# Side-chain swaps in a minibinder against a Rhipicephalus coiled-coil protein

The target is a coiled-coil domain-containing protein from Rhipicephalus.

Target sequence: MAEAASRESFAILCGMIEYVLTTSKLKLESSDYIPGGAFPEDESTRDALSQVLENTAFFGEIILRLPNIAHAVLNMNKAGAVVLNWAIGFSNSTELYDETTTKLINLVAQELGLVERDPNYHNPYAVKQAKSESPVPPTEPVPKKKKKKIQRGPRLSRAEL

Starting binder: MSKEEKARWLRRLFGRLGKGAFKFYKENLRITGDKAGALRKYNKIMNAFDVMKSIILEEVKND

Co-folded model of the target and the binder:
């Protein structure tokens, strides 16, 4: 997977997650829900809670796998970084994550510098991206393979756009 | 958990994340009034999910 495509994709998702986390934060703050307290009964509050927990965990998995891209993109999107910082702390306080996800979120907080790193901090999820330090790619043509045209995922009515 | 089970789990997760993407589409449409532009942005988000899913699936293949 090309690094430029991964950077662009992460940046696009950061715009979406900034909106989703911000609106969910406002809903939770207007509710009676207290992190670590009783699970909310109100459906819209449950939805906001789920959006925070699921998006935070998903982005945490990506951040640990693509830390250099995540740092670069979040440095350029301070509003997104601020709300994600809130979401990490909030999600951890809910105690609704299982042990594995709790450990993941703790690593994310250390990776992003939101908390002091343990002396033994190590990111076991990072994919190997250092390969791009090598010289210019070869000029050899990539073999052309004609892939079958397969529609990907659901598309709205303007598919050619 | 088998590789197939992990892949199914990831597909369900991305379905749930799509709910947030659709909310964002509706907000973009509300702000701009430009349905074609809001649709283009939504489709870029869904393609970006596909890119991120493939990164996770590559790691699952190594387990």
């Amino acid at each position: 997977m090309a690094e430029a495509a991964s950077r662009e994709s992460f940046a696009i998702l950061c715009g979406m997650i900034e909106y989703v986390l911000t609106t969910s934060k406002l809903k939770l703050e207007s509710s009676d829900y207290i992190p670590g307290g009783a699970f909310p009964e109100d459906e819209s509050t449950r939805d906001a809670l789920s959006q925070v927990l699921e998006n935070t965990a998903f982005f945490g998995e990506i951040i640990l796998r693509l830390p250099n891209i995540a740092h670069a993109v979040l440095n350029m999107n301070k509003a997104g970084a601020v709300v994600l910082n809130w979401a990490i702390g909030f999600s951890n306080s809910t105690e609704l994550y299982d042990e594995t996800t709790t450990k993941l979120i703790n690593l994310v907080a250390q990776e992003l510098g939101l908390v002091e790193r343990d002396p033994n901090y190590h990111n076991p999820y990072a994919v190997k991206q250092a390969k791009s330090e090598s010289p210019v790619p070869p000029t050899e043509p990539v073999p052309k393979k004609k892939k079958k045209k397969i529609q990907r995922g659901p598309r709205l009515s303007r598919a050619e756009l | 958990m088998s590789k197939e089970e992990k892949a199914r789990w990831l597909r369900r997760l991305f379905g749930r994340l799509g709910k947030g993407a659709f909310k964002f589409y509706k907000e973009n449409l509300r702000i701009t009034g430009d349905k074609a532009g809001a649709l283009r942005k939504y489709n870029k988000i869904m393609n970006a999910f596909d890119v991120m899913k493939s990164i996770i699936l590559e790691e699952v293949k190594n387990d």

Every structure and binding outcome described here is a computational prediction rather than a measurement.

1. Swapping L to M at binder position 39, in the second helix, leaves predicted binding about the same. Neither side chain keeps a steady contact with the target, and the starting design remains the incumbent.

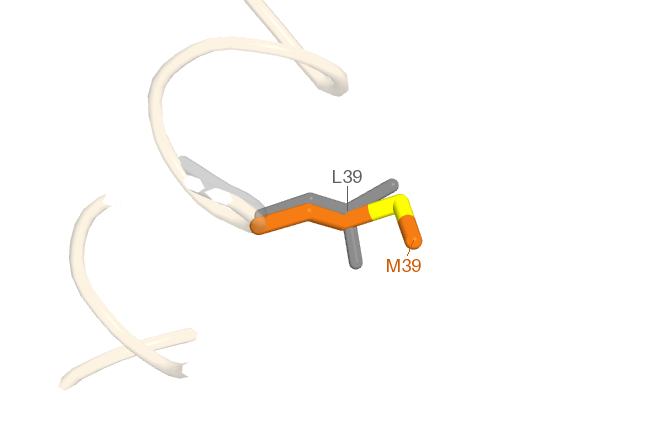
L to M at position 39, with the old binder overlaid on the new pose, the old side chain gray, the new one orange and no target residues (otherwise blue) near enough to draw. In every panel, a dashed line is a polar contact in that particular model; the text follows the consensus of the predictions, so the two can differ.

2. L to R at position 17, with E to A at 59, gives a predicted loss. In the first helix, binder L17 lay against target E54, N55 and F58, while E59 in the second only grazed target R65. The mutant cannot be placed confidently. Burying a charge beside an aromatic ring may be costly, but the swaps are not tested separately.

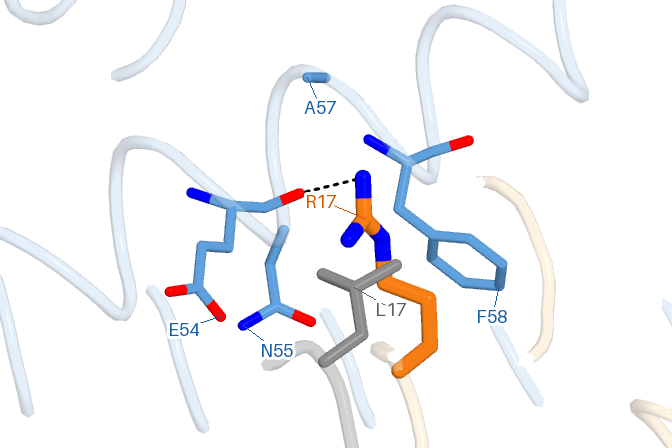
L to R at position 17, with target E54, N55, A57 and F58.

3. With A to V at position 21, L to I at 39 and I to V at 45, predicted binding is weaker. Binder A21 skimmed target M16, and I45 rested on target I12 and M16. Shortening I45 could loosen that hydrophobic contact, though no reliable pose emerges to show it.

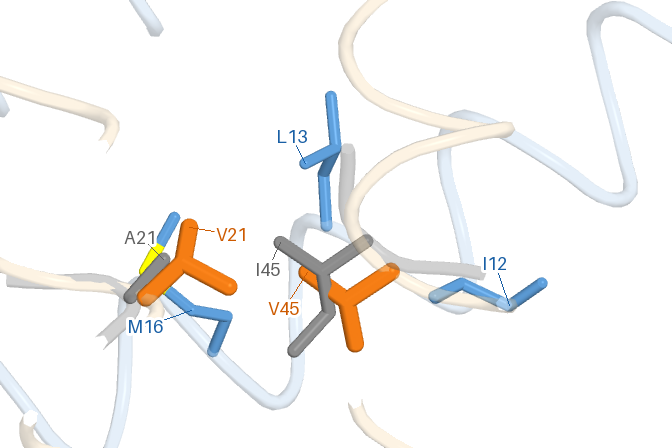
I to V at position 45 and A to V at 21, with target I12, L13 and M16.

4. L to F at position 13, I to V at 45 and I to Y at 55 also bring a predicted loss. Binder L13 met target E54 and F58, and I55 met target R65 and L66. The mutant's pose is too uncertain to reveal which swap matters.

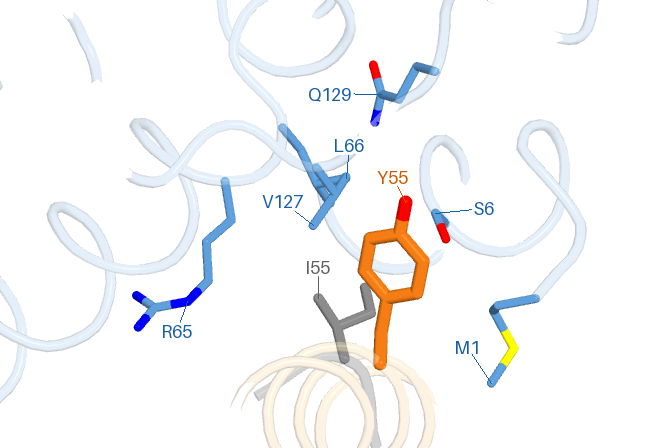
I to Y at position 55, overlaid on the earlier pose, with target M1, S6, R65, L66, V127 and Q129.

5. V to F at position 51 makes no appreciable predicted difference. The valine touched target M1 and S9, and the ring lies over target A5, S6 and S9. These small residues probably offer little hydrophobic surface to reward the extra bulk. The incumbent stays.

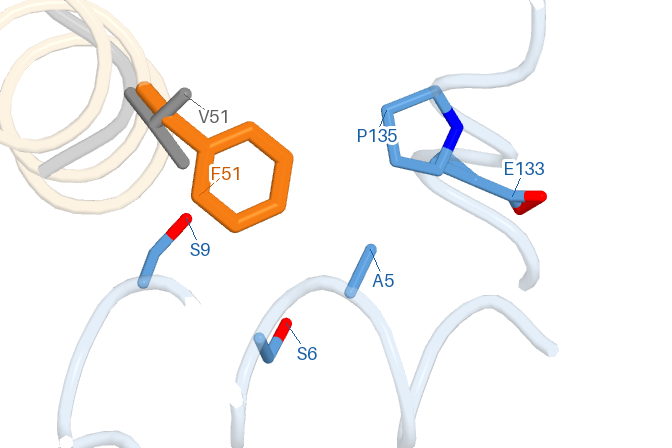
V to F at position 51, old binder overlaid on the new pose, with target A5, S6, S9, E133 and P135.

6. A to W at position 21 produces a large predicted gain. Where alanine hardly reached target M16, tryptophan spreads across target L13, M16, I17 and F58 and hydrogen-bonds to target N55. The indole seems to fill an underused hydrophobic patch while satisfying its own NH group. As the pose shifts, binder K6 also forms a salt bridge with target E61. This mutant becomes the incumbent.

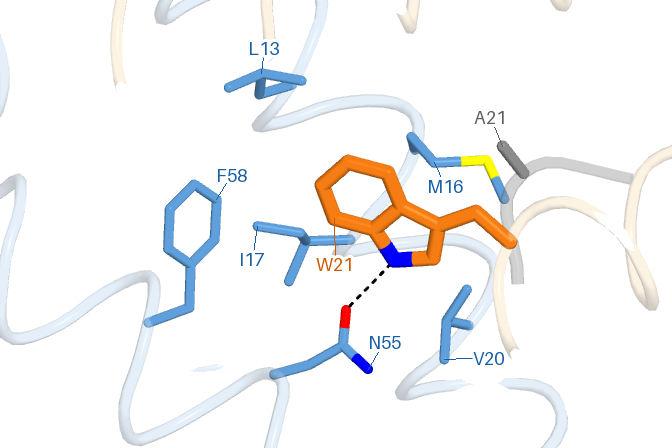
A to W at position 21, with target L13, M16, I17, V20, N55 and F58.

7. Predicted binding weakens with A to G at position 48. The alanine methyl nestled among target S9, I12 and L13, whereas glycine only brushes S9. The swap likely leaves a gap, and glycine also tends to destabilize helices.

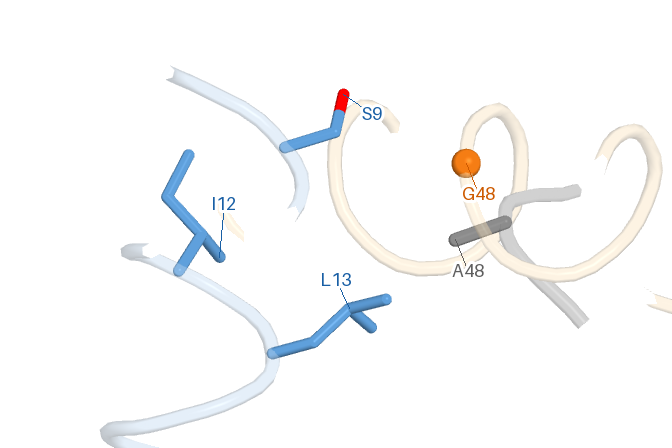
A to G at position 48, with target S9, I12 and L13.

8. M to F at position 52 is a predicted loss. Both side chains reach target L13, I62 and L66, but the ring trades target S6 for S9 and F10. Elsewhere, binder L10 leaves target E61 and binder K44 leaves target I12. Flexible methionine may fit here with less disturbance to the rest of the interface.

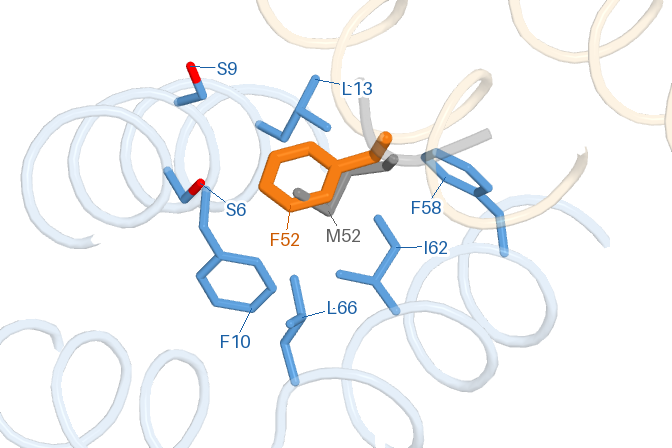
M to F at position 52, with target S6, S9, F10, L13, F58, I62 and L66.

9. With L to F at position 10, predicted binding is much stronger, and the mutant takes over as incumbent. Old and new side chains both lie against target E61. The pose moves, bringing binder M52 onto target S9 but breaking the salt bridge from binder K6. These contacts do not explain so large a gain.

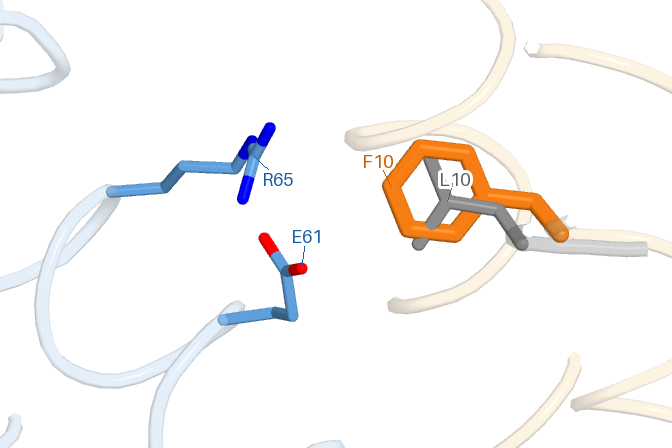
L to F at position 10, with target E61 and R65.

10. F to H at position 24 weakens predicted binding. Phenylalanine covered target M16, Y19, V20, T23 and Q51, of which histidine keeps only M16 and Y19. In this setting, the smaller, more polar ring appears to bury less of the target's surface.

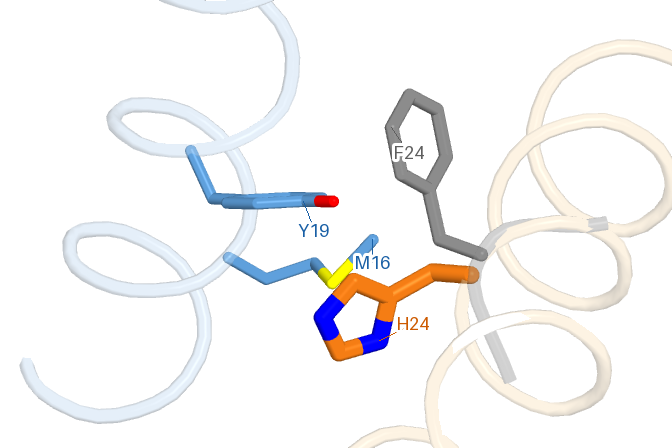
F to H at position 24, old binder overlaid on the new pose, with target M16 and Y19.

11. Pairing F to L at position 14 with F to M at 24 causes a large predicted loss. Binder L14 loses the steady hold that phenylalanine had on target F58, and M24 retains only target M16 and Y19. Either missing ring could contribute.

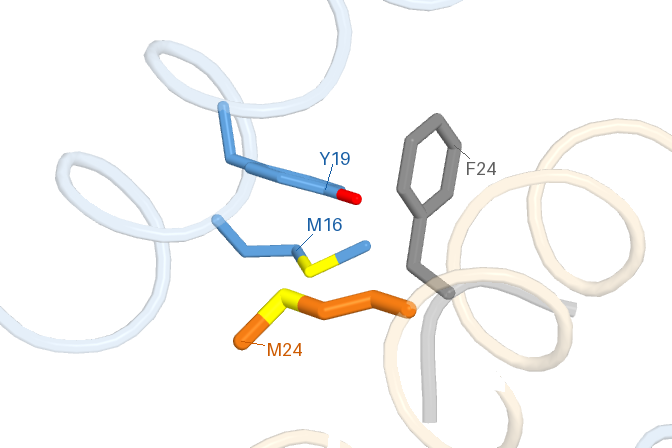
F to M at position 24, old binder overlaid on the new pose, with target M16 and Y19.

12. L to M at position 17 and M to I at 52 leave predicted binding much weaker. Binder position 17 loses target E54, and position 52 loses target S6. The salt bridge from binder R16 to target E54 also breaks. Branched isoleucine may fit less readily than methionine, but the blame cannot be divided.

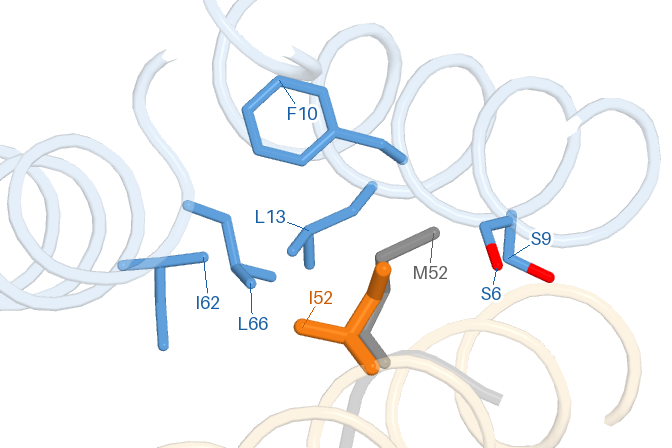
M to I at position 52, old binder overlaid on the new pose, with target S6, S9, F10, L13, I62 and L66.

13. L to Q at position 13, G to D at 20 and F to H at 24 yield a predicted gain, and all pass into the incumbent. Binder Q13 settles against target F58, which leucine only grazed. Binder D20 hydrogen-bonds to target Q51, scarcely within glycine's reach, while H24 keeps just target Y19. The salt bridge from binder K6 to target E61 returns. Since H24 alone was unfavorable, its companions presumably offset its cost or change its setting.

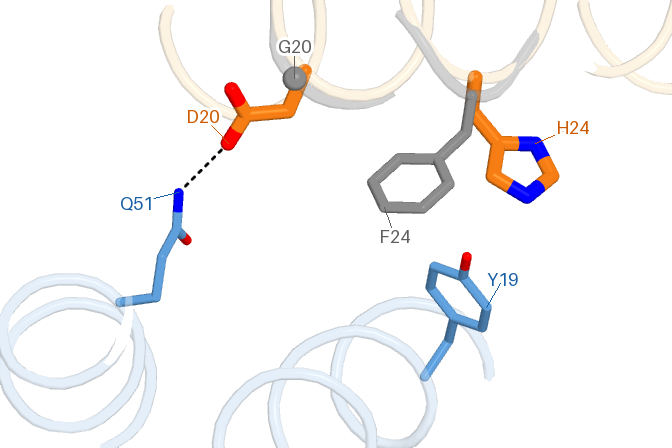
F to H at position 24 and G to D at 20, old binder overlaid on the new pose, with target Y19 and Q51.

14. Predicted binding strengthens with F to L at position 49 and E to M at 59, and both are kept. Binder L49 holds target M16 but releases target L13. Binder M59 gives up glutamate's salt bridge to target R65 yet still lies along that residue, plausibly against its aliphatic stem. Binder W21 also gains target V20 as the pose adjusts. Neither swap can take sole credit.

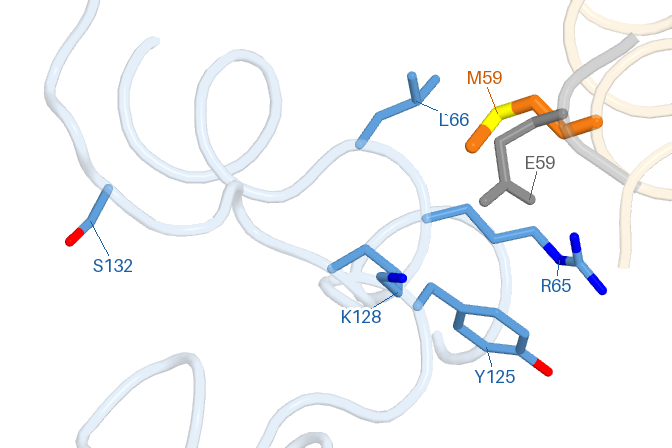
E to M at position 59, with target R65, L66, Y125, K128 and S132.

15. Y to T at position 42, A to S at 48 and L to I at 49 add up to a predicted loss. Binder position 42 stays clear of the target, 48 still meets target S9 and I12, and 49 still meets target M16. Elsewhere, binder F10 loses target I62 and W21 loses target V20. All the new residues favor helices less than the old ones, which might underlie the shifted pose.

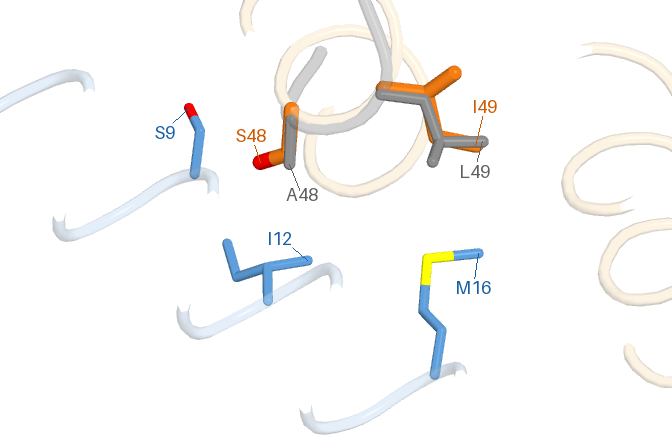
A to S at position 48 and L to I at 49, old binder overlaid on the new pose, with target S9, I12 and M16.

16. Reverting Q to L at position 13 leaves predicted binding essentially level, so the incumbent stands. Both side chains rest on target F58, which suggests that glutamine's amide is not what drove the gain in mutant 13.

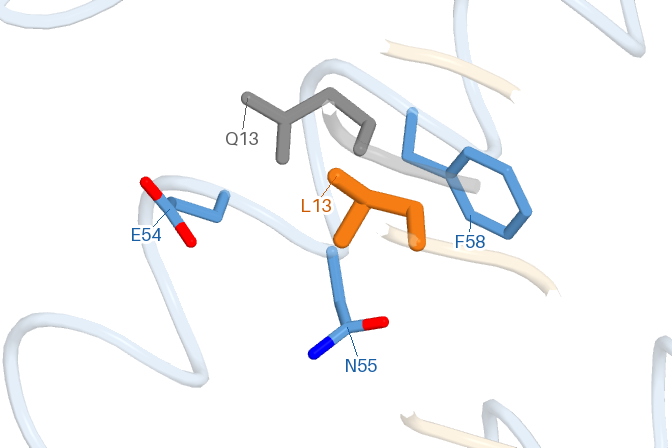
Q to L at position 13, with target E54, N55 and F58.

17. F to V at position 10 is roughly neutral for predicted binding, and the incumbent is retained. Phenylalanine contacted target F58, E61, I62 and R65, whereas valine only skims F58. The contacts do not explain this tolerance. The ring's earlier benefit may have depended on surroundings that have since changed.

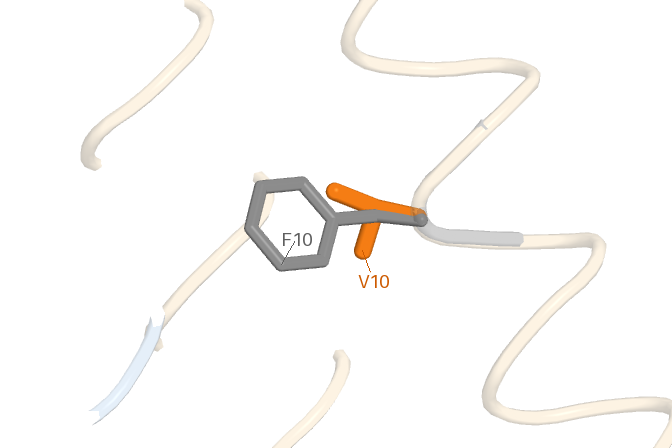
F to V at position 10, old binder overlaid on the new pose, with no target residue near enough to draw.

The best design is mutant 14, which carries F10, Q13, D20, W21, H24, L49 and M59. Its interface is modelled with confidence, and its predicted binding is much stronger than that of the starting binder.

Final binder: MSKEEKARWFRRQFGRLGKDWFKHYKENLRITGDKAGALRKYNKIMNALDVMKSIILEMVKND

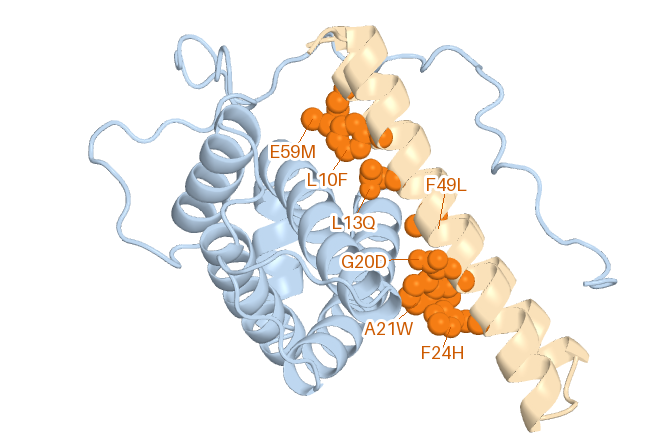
The final complex, with the target pale blue, the binder pale orange and side chains that differ from the start as orange spheres.

The predictions favor a binder that covers the target's hydrophobic face around L13, M16, F58 and I62. Tryptophan at binder position 21 has the clearest support, and it finishes against target M16, Y19 and V20. Binder F14 and L17 cover target F58, while I45 and L49 flank target M16. Position 48 favors a small alanine beside target S9 and I12, and position 52 a flexible methionine against target S9, F10 and L13. Binder I55, I56 and M59 extend the contact over target I62, R65 and L66. Around this core, binder K6, R16 and D63 form salt bridges with target E61, E54 and R65, respectively, though none is tested directly.

Binder positions 13, 39 and 51 tolerate some variation, and the value of phenylalanine at 10 and 24 appears to depend on context. The predictions argue against glycine at 48 and phenylalanine at 52. More tentatively, because these swaps came with others, they discourage removing the ring at 14, placing arginine at 17, shortening I45 or putting isoleucine at 52.